The target is the phosphate ABC transporter substrate-binding protein from Glaciecola sp., and the binder is a nanobody; residues are numbered sequentially along each chain.

Target sequence: MGVLMHTRQNVLPKLTTAFALFVMFTGQLLLSSSVSAQNQLFIVVNSQSQLDLNKQQIRNVFMGSANNLGLEPVNLSTGDLCRTLFNLKVVGLTESRIQSYWAQMRFSGRMKPPKEVDTELEAIAFVSQNRNAIAYVSSVEALPETVKILFVVD

Starting nanobody sequence: EVQLVESGGGLVQPGGSLRLSCAASGFTFSTVLAAWFRQAPGKEREGVSGILSSTGTTYYADSVKGRFTISSDNAKNTVYLQMNSLRPEDTAVYYCARLPLGGRSGSGRDDLDYWGKGTLVTVSS

Structure prediction before any mutation:
Amino acid sequence: MGVLMHTRQNVLPKLTTAFALFVMFTGQLLLSSSVSAQNQLFIVVNSQSQLDLNKQQIRNVFMGSANNLGLEPVNLSTGDLCRTLFNLKVVGLTESRIQSYWAQMRFSGRMKPPKEVDTELEAIAFVSQNRNAIAYVSSVEALPETVKILFVVD
Amino acid sequence: EVQLVESGGGLVQPGGSLRLSCAASGFTFSTVLAAWFRQAPGKEREGVSGILSSTGTTYYADSVKGRFTISSDNAKNTVYLQMNSLRPEDTAVYYCARLPLGGRSGSGRDDLDYWGKGTLVTVSS
């Protein structure tokens, strides 16, 4: 009758302590990952590209005023947070003002807006497959060897 | 499948009026410029008027400002061009267009331009 009581007490406290440490360790890793991706913006190009562009030149490419560089800009879809950040930090315009700019360009027959893709992964895939493509992303943790960072936007 | 059908063209005397209509069928996905272009014989196609679907902002060529008015009826997916005080130099084939401003590519439909077949407007006495 005395053997059963000793075994039960020793197991429960140790198991509870181990579970709490595992949960805290796992939680800290998840928080670190989400913080690192939050406010960063990266301009990416094909790894075979030899261009070196500043922010103004990147803006000009996406606004259609640097077509002589032979780059193919790719946008994310309207409403994407990374697109909103790019418009504000690189282009310096709201979405509404950018749409009005492209409406005027289409009306005058001068230029077409950049192609759009739905996700950052699709943007990376397009850049990987097209030597003259340029895009923007919020995360670079899983870039293929065919894609490199051209410019880091702070 | 997107289709654009223009109507309302015809022969009219100088100073007269016409109203063009452009009905769209098959849904468009993105913000578009809904526009009228025209092409006279021996000339390049030019923008006449447009309306931006997202804001309702309107655009006019200088040659038509104050005479032409673009409007839309979104429930009918139709765009109108009211043409007043018509002149012989307004004689052209008028094309309706829907021009995406950031359409989808890669995973879905391309950002294709859509054009009607055109309607002839002749201004002559």
């Amino acid at each position: 009758m005395g053997v059963l009581m000793h075994t039960r007490q020793n197991v429960l406290p140790k198991l509870t302590t181990a579970f709490a440490l595992f949960v805290m360790f796992t939680g800290q890793l998840l928080l670190s990952s989400s913080v690192s991706a939050q406010n960063q913006l990266f301009i990416v190009v094909n790894s075979q590209s030899q261009l070196d562009l500043n922010k103004q030149q990147i803006r000009n490419v996406f606004m259609g005023s640097a077509n002589n560089l032979g780059l193919e800009p790719v946008n994310l879809s309207t409403g994407d947070l990374c697109r909103t950040l790019f418009n504000l930090k690189v282009v310096g315009l709201t979405e509404s003002r950018i749409q009005s700019y492209w409406a005027q360009m289409r009306f005058s027959g001068r230029m077409k807006p950049p192609k759009e893709v739905d996700t950052e992964l699709e943007a990376i895939a397009f850049v990987s497959q097209n030597r003259n493509a340029i895009a923007y992303v919020s995360s670079v943790e899983a870039l293929p060897e065919t894609v490199k960072i051209l410019f880091v936007v702070d | 499948e997107v289709q654009l059908v223009e109507s309302g063209g015809g022969l009219v005397q100088p100073g007269g009026s016409l109203r063009l209509s452009c009905a769209a069928s098959g849904f468009t996905f993105s913000t578009v410029l809904a526009a009228w272009f025209r092409q006279a014989p021996g000339k390049e196609r030019e923008g006449v008027s447009g309306i931006l679907s997202s804001t309702g902002t309107t655009y006019y060529a200088d040659s038509v400002k104050g005479r032409f008015t673009i409007s839309s009826d979104n429930a009918k997916n139709t765009v109108y061009l009211q043409m007043n005080s018509l002149r012989p130099e307004d004689t052209a084939v008028y094309y309706c267009a829907r021009l995406p401003l950031g359409g989808r590519s890669g995973s879905g439909r391309d950002d294709l331009d859509y054009w009607g077949k055109g309607t002839l407007v002749t201004v002559s006495s």

All structures and outcomes described here are computed, with each design judged on its modelled binding interface; none has been measured.

The first mutant carries two CDR3 substitutions, L to Y at position 99 and D to Q at position 113. In the starting design, L99 packs against the target's R106, and D113 forms a salt bridge with the same arginine. The mutant is a far poorer predicted binder, and the starting design remains the running best. The model no longer places either new residue confidently, so no new contacts can be read. Q113 has no charge to pair with R106, which may contribute, but the two substitutions are not separated.

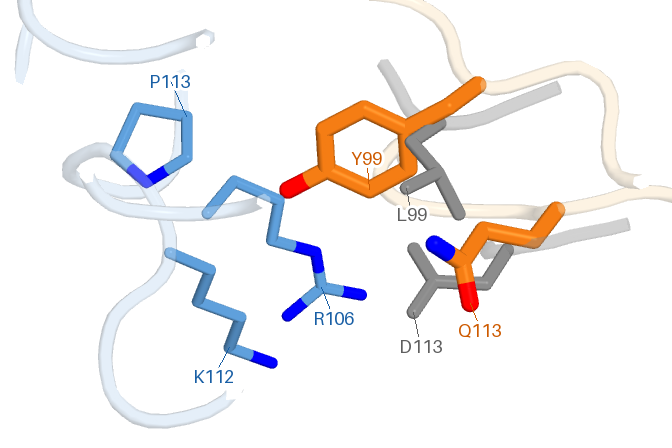
Close-up of L99Y and D113Q, with the old side chains in gray, the new ones in orange and target residues R106, K112 and P113 in blue. In every panel, a dashed line is a polar contact in that particular model; a bond that most other predictions lack is treated as absent in the text.

The next mutant combines L to I at position 33 in CDR1 with S to W at position 105 in CDR3. L33 packs on the target's A103, R106 and F107, while S105 has no steady contact. Predicted binding is reduced, and neither substitution is kept. W105 does reach the target, packing on V117, A125, F126 and Q129 and pairing backbone to backbone with E116. However, I33 loses F107, and the binder's T31 loses its contact with Q99. The contacts do not settle why the balance is unfavorable.

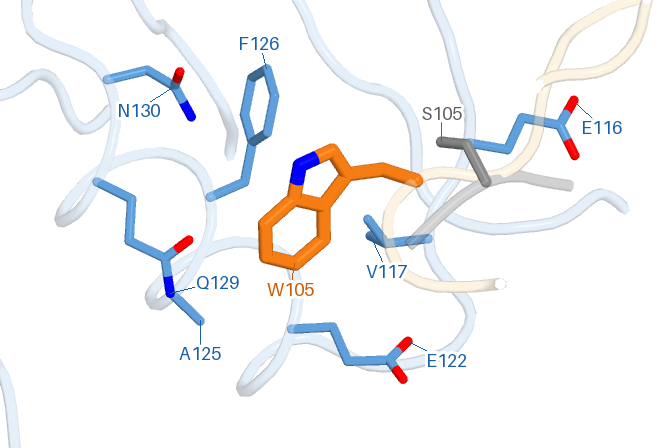
Close-up of S105W with target residues E116, V117, E122, A125, F126, Q129 and N130.

A single substitution follows in CDR3, G to S at position 106, where the glycine makes no steady contact with the target. Predicted binding is essentially unchanged, and G106 stays. S106 gains a hydrogen bond to the target's D118, as a polar side chain can, but this extra bond appears to add little overall.

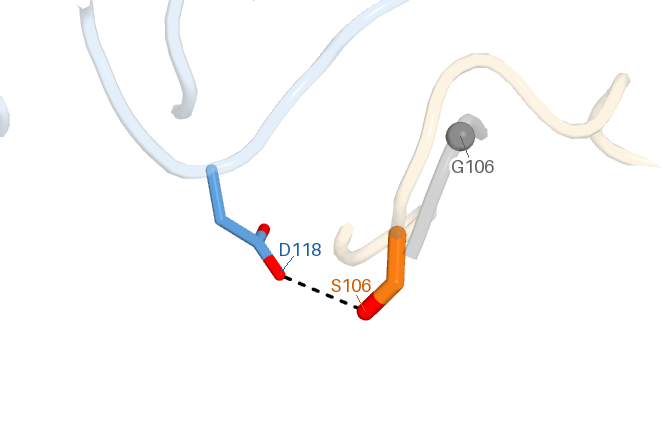
Close-up of G106S with target residue D118.

Two neighboring CDR3 positions change together in the next mutant: G to Y at position 102 and S to V at position 105. G102 only grazes the target's P113 and E116, and S105 has no steady contact. The pair is predicted to strengthen binding, and both substitutions are carried forward. Y102 hydrogen-bonds to the target's R83 and E95 and packs on Q99, P113 and E116. V105 packs on V74, K115, V117 and F126, and its backbone pairs with that of E116. A likely reason is that larger side chains fill space that glycine and serine leave open, though the pair does not show how much each contributes.

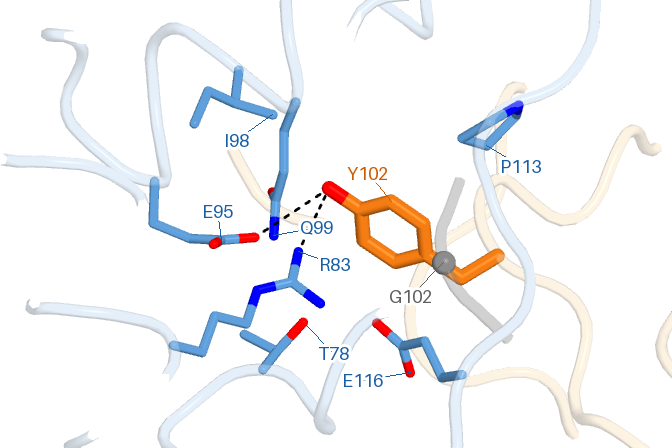
Close-up of G102Y with target residues T78, R83, E95, I98, Q99, P113 and E116.

Next comes G to I at position 103, between those two residues. In the running best, G103 touches the target only through a backbone hydrogen bond with the backbone of E116. This mutant is superior by the score, and I103 joins the running best. The isoleucine keeps the E116 pairing, adds another with the backbone of P114, and packs on P113. Y102 gives up its contacts with E95, Q99 and P113 but gains P114, while the binder's R104 gains a salt bridge with E116. The nonpolar side chain probably suits the proline-containing loop.

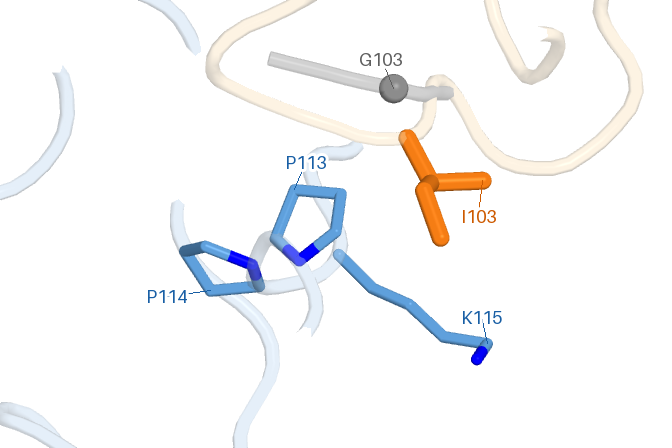
Close-up of G103I with target residues P113, P114 and K115.

The next mutant changes L to H at position 101 and Y to K at position 102. L101 packs on the target's Q99, W102 and A103; Y102 hydrogen-bonds to R83 and packs on R83, W102, P114 and E116. The mutant is expected to have greatly reduced affinity, and the running best stands. Neither new residue is placed confidently. Lysine brings a positive charge close to where R83 sits, a plausible source of repulsion, but the loss cannot be assigned to either substitution.

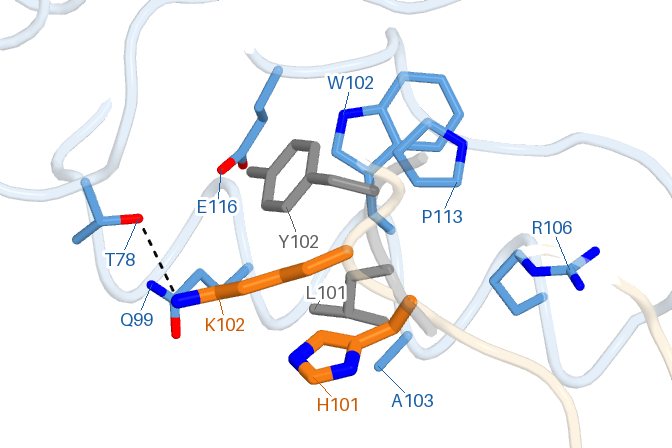
Close-up of Y102K and L101H with target residues T78, Q99, W102, A103, R106, P113 and E116.

Position 113 is then changed on its own, from D to N. D113 holds the salt bridge with the target's R106. By the score, this mutant and the running best are about equal, and D113 is retained. N113 replaces the salt bridge with a hydrogen bond to R106, and the binder's T55 now packs on S96. It seems that a polar partner of similar size can stand in for the charged one here.

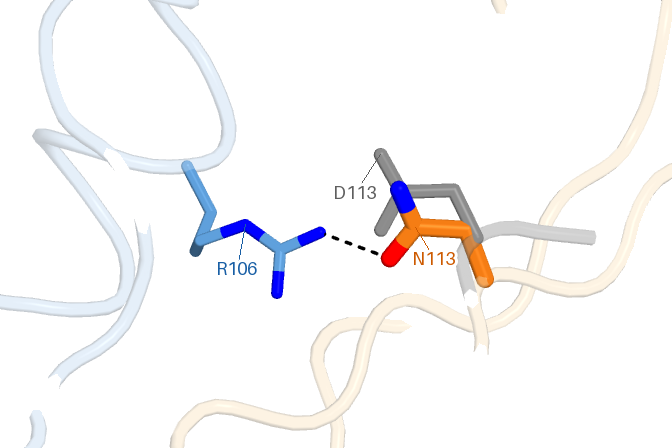
Close-up of D113N with target residue R106.

A further mutant pairs Y to F at position 59 in CDR2 with P to V at position 100 in CDR3. Y59 hydrogen-bonds to the backbone of the target's S100 and packs on A103, Q104 and F107; P100 contributes a backbone hydrogen bond to R106. Predicted binding is improved, and both substitutions enter the running best. F59 keeps all its packing but loses the bond to S100, while V100 keeps the backbone bond to R106. The listed contacts therefore show a loss and no gain, and do not explain the improvement.

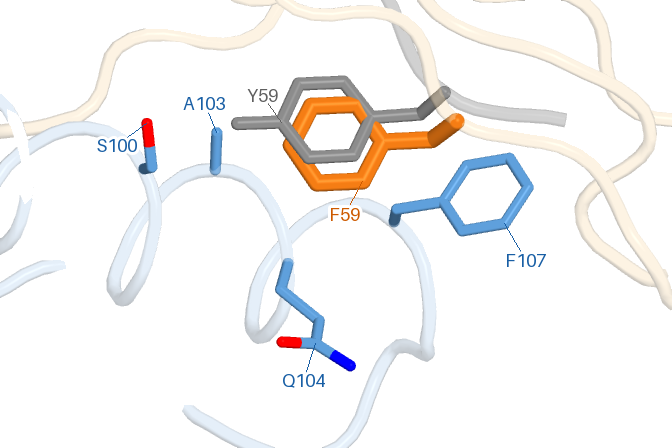
Close-up of Y59F with target residues S100, A103, Q104 and F107.

The following mutant returns V to P at position 100 and changes V to T at position 105. V100 makes its backbone hydrogen bond to R106, and V105 packs on K115 and F126 while pairing with the backbone of E116. The mutant is a poorer predicted binder, so both valines stay. Every one of these contacts is nonetheless preserved by P100 and T105. Threonine is more polar than valine, which may suit the contact with F126 less well, but the contacts themselves give no clear answer.

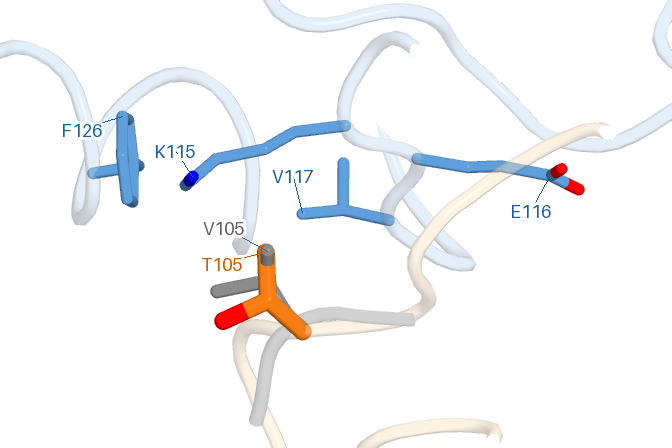
Close-up of V105T with target residues K115, E116, V117 and F126.

Position 102 is now tested alone, with Y to I. Y102 hydrogen-bonds to the target's R83 and packs on R83, P114 and E116. The substitution is predicted to weaken binding, and Y102 remains. I102 merely grazes E116. Nearby, L101 exchanges Q99 for R106, and I103 packs on K112 and K115 but loses its backbone pairing with P114. Isoleucine has neither the hydroxyl nor the aromatic ring of tyrosine, which probably accounts for the lost hold on R83.

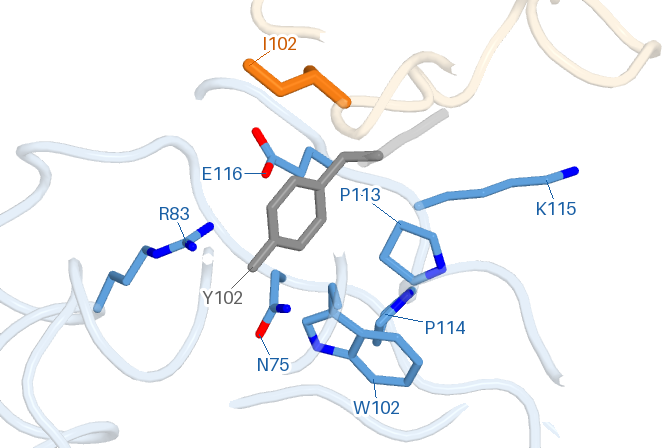
Close-up of Y102I with target residues N75, R83, W102, P113, P114, K115 and E116.

Another mutant combines F to Y at position 59 with Y to G at position 102. F59 packs on the target's A103, Q104 and F107, and Y102 has the R83, P114 and E116 contacts just described. This mutant is inferior by the score, and the running best is kept. Y59 retains the packing and regains the hydrogen bond to the backbone of S100, whereas G102 has only slight contact with P113, P114 and E116. With no side chain to reach R83, glycine is the likelier weak point, though this pair alone does not prove it.

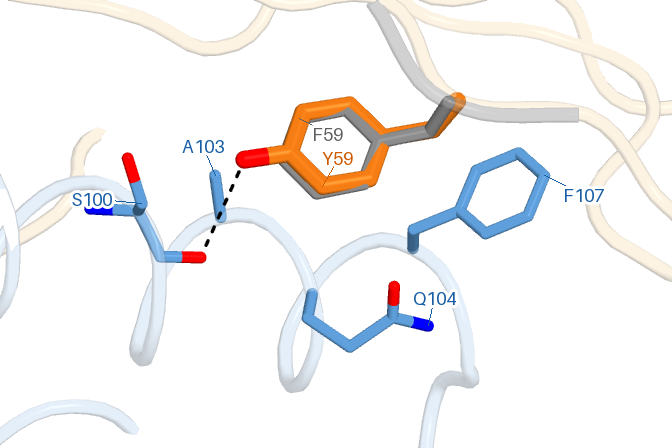
Close-up of F59Y with target residues S100, A103, Q104 and F107.

Two leucines become isoleucines in the next mutant, at position 52 in CDR2 and position 99 in CDR3. L52 packs on the target's Q99 and A103, and L99 packs on R106. Predicted binding is reduced, and both leucines stay. I99 still packs on R106, but I52 keeps only A103. Elsewhere, S54 loses its hydrogen bond to Q99, L33 loses R106, and R104 packs on D118. The altered side-chain shape may disturb the CDR2 contacts, although the two substitutions remain unseparated.

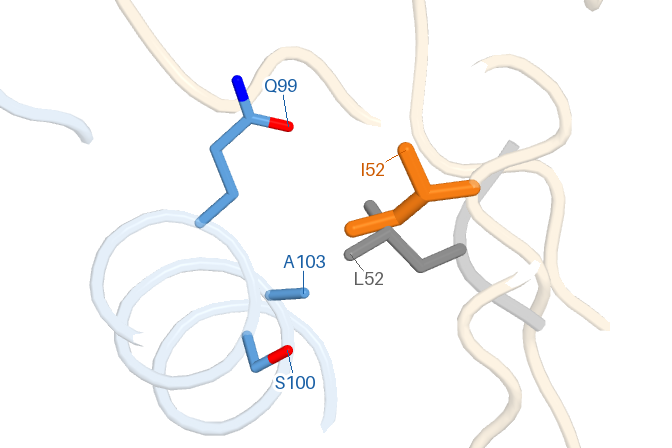
Close-up of L52I with target residues Q99, S100 and A103.

The next mutant replaces R with G at position 104 and V with N at position 105. R104 forms a salt bridge with the target's D118; V105 packs on K115 and F126 and pairs with the backbone of E116. The change is predicted to weaken binding severely, and neither substitution is adopted. G104 and N105 make only slight contact with the target, and Y102 loses its contacts with R83 and P114. Losing a charged partner for D118 and a nonpolar one for F126 could both matter, in proportions this pair cannot reveal.

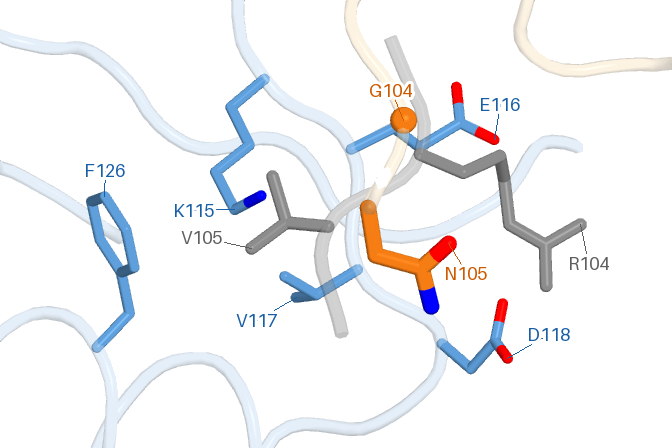
Close-up of V105N and R104G with target residues K115, E116, V117, D118 and F126.

L to Y at position 33 then appears with L to R at position 101. L33 packs on the target's A103, R106 and F107, and L101 on Q99 and A103. The mutant is a much poorer predicted binder, leaving the running best in place. The whole binding pose shifts. Y33 keeps its three contacts, but R101 only brushes Q99 and P113, L52 loses A103, and Y102 loses R83. A large charged side chain probably fits poorly where leucine packs on A103, though Y33 may also play a part.

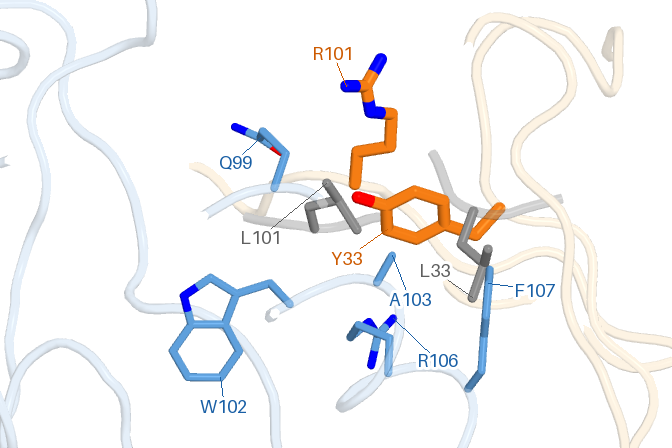
Close-up of L33Y and L101R with target residues Q99, W102, A103, R106 and F107.

F to Y at position 59 is next tried alone, against the same packing on A103, Q104 and F107. Predicted binding is unchanged, and F59 stays. Y59 keeps that packing and hydrogen-bonds to the backbone of the target's S100, evidently without net benefit. This isolates the earlier pair: the loss seen with F59Y and Y102G most likely comes from the glycine.

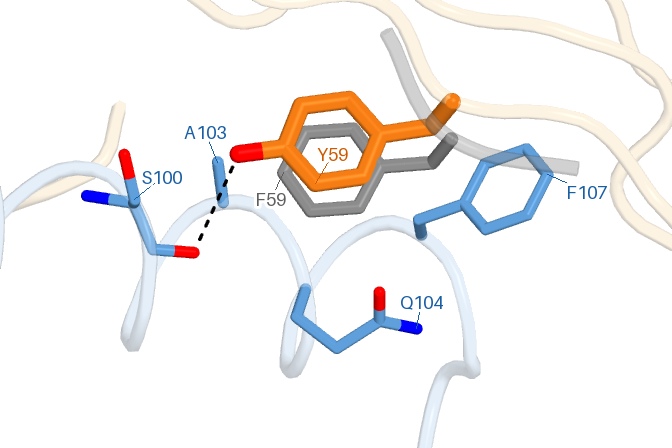
Close-up of F59Y with target residues S100, A103, Q104 and F107.

In CDR1, T becomes N at position 31, where threonine has only slight contact with the target's Q99. The mutant scores level with the running best, which keeps T31. N31 forms hydrogen bonds to T78 and Q99, consistent with its polar amide, but these bonds bring no predicted advantage.

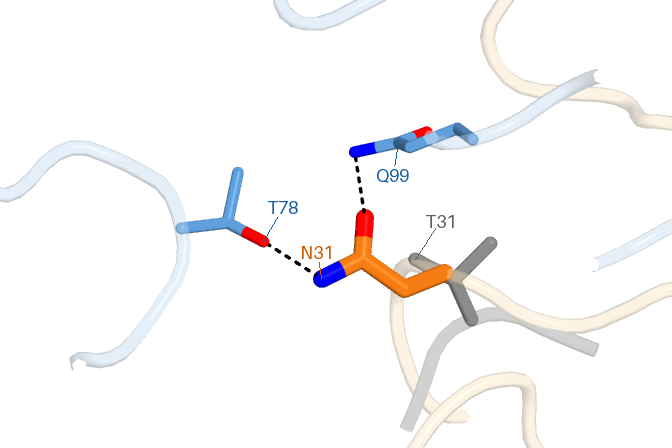
Close-up of T31N with target residues T78 and Q99.

In CDR2, S becomes D at position 54. S54 hydrogen-bonds to the target's Q99. This substitution is expected to reduce affinity, and S54 remains. D54 hardly contacts Q99, and the hydrogen bond is gone. Aspartate is larger and negatively charged, and may be harder to accommodate here.

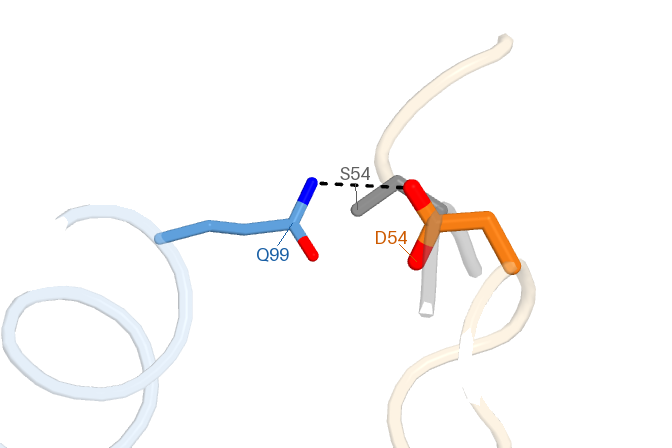
Close-up of S54D with target residue Q99.

Another mutant shortens two nonpolar side chains, with L to V at position 33 and L to T at position 52. L33 packs on the target's A103, R106 and F107, and L52 on Q99 and A103. It is a poorer predicted binder, and both leucines are retained. V33 keeps only A103, and T52 scarcely touches it, while the binder's T57 gains a hydrogen bond to S100. The smaller side chains probably cover less of the helical surface.

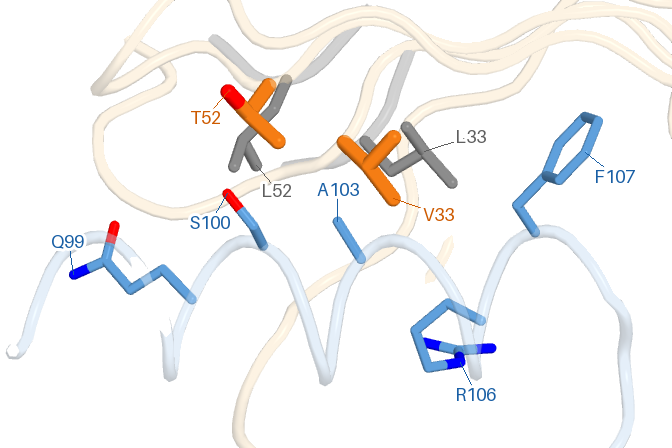
Close-up of L33V and L52T with target residues Q99, S100, A103, R106 and F107.

The overall best design is the running best with F59, V100, Y102, I103 and V105, and it is a far stronger predicted binder than the starting nanobody.

Best design sequence: EVQLVESGGGLVQPGGSLRLSCAASGFTFSTVLAAWFRQAPGKEREGVSGILSSTGTTFYADSVKGRFTISSDNAKNTVYLQMNSLRPEDTAVYYCARLVLYIRVGSGRDDLDYWGKGTLVTVSS

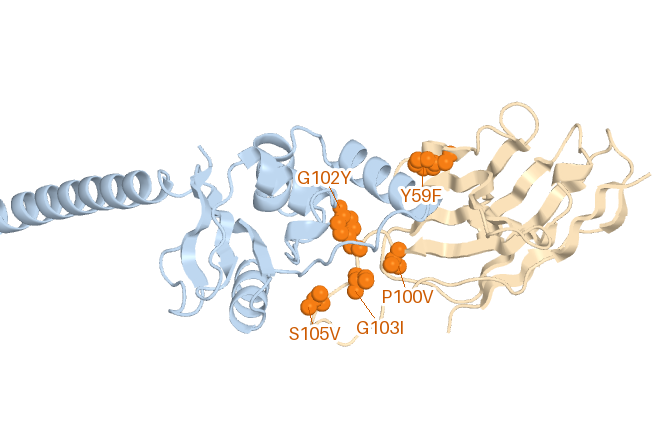
The whole complex of the best design, with the target in pale blue, the binder in pale orange and the side chains that differ from the start as orange spheres.

Overall, the predictions favor a binder that covers the target's helical surface around Q99, A103, R106 and F107 with nonpolar side chains, while CDR3 reaches the loop from P113 to D118. Leucine is the best residue tried at positions 33, 52, 99 and 101, although every alternative there came as part of a pair. At position 59, phenylalanine and tyrosine serve equally well, so the aromatic ring appears to suffice.

In CDR3, tyrosine at position 102 has the clearest support, since isoleucine alone is worse and glycine very probably is too. Isoleucine at position 103 improves on glycine by itself. Valine is favored at positions 100 and 105, but only from paired substitutions. Position 113 accepts aspartate or asparagine opposite R106, and R104 appears useful opposite D118, though it was never tested alone.

The predictions advise against aspartate at position 54 and, less certainly, against histidine or arginine at position 101 and lysine at position 102. They also caution against counting contacts: the added hydrogen bonds of N31, S106 and Y59 bring no predicted gain, and the broad contacts of W105 come with a loss in its pair.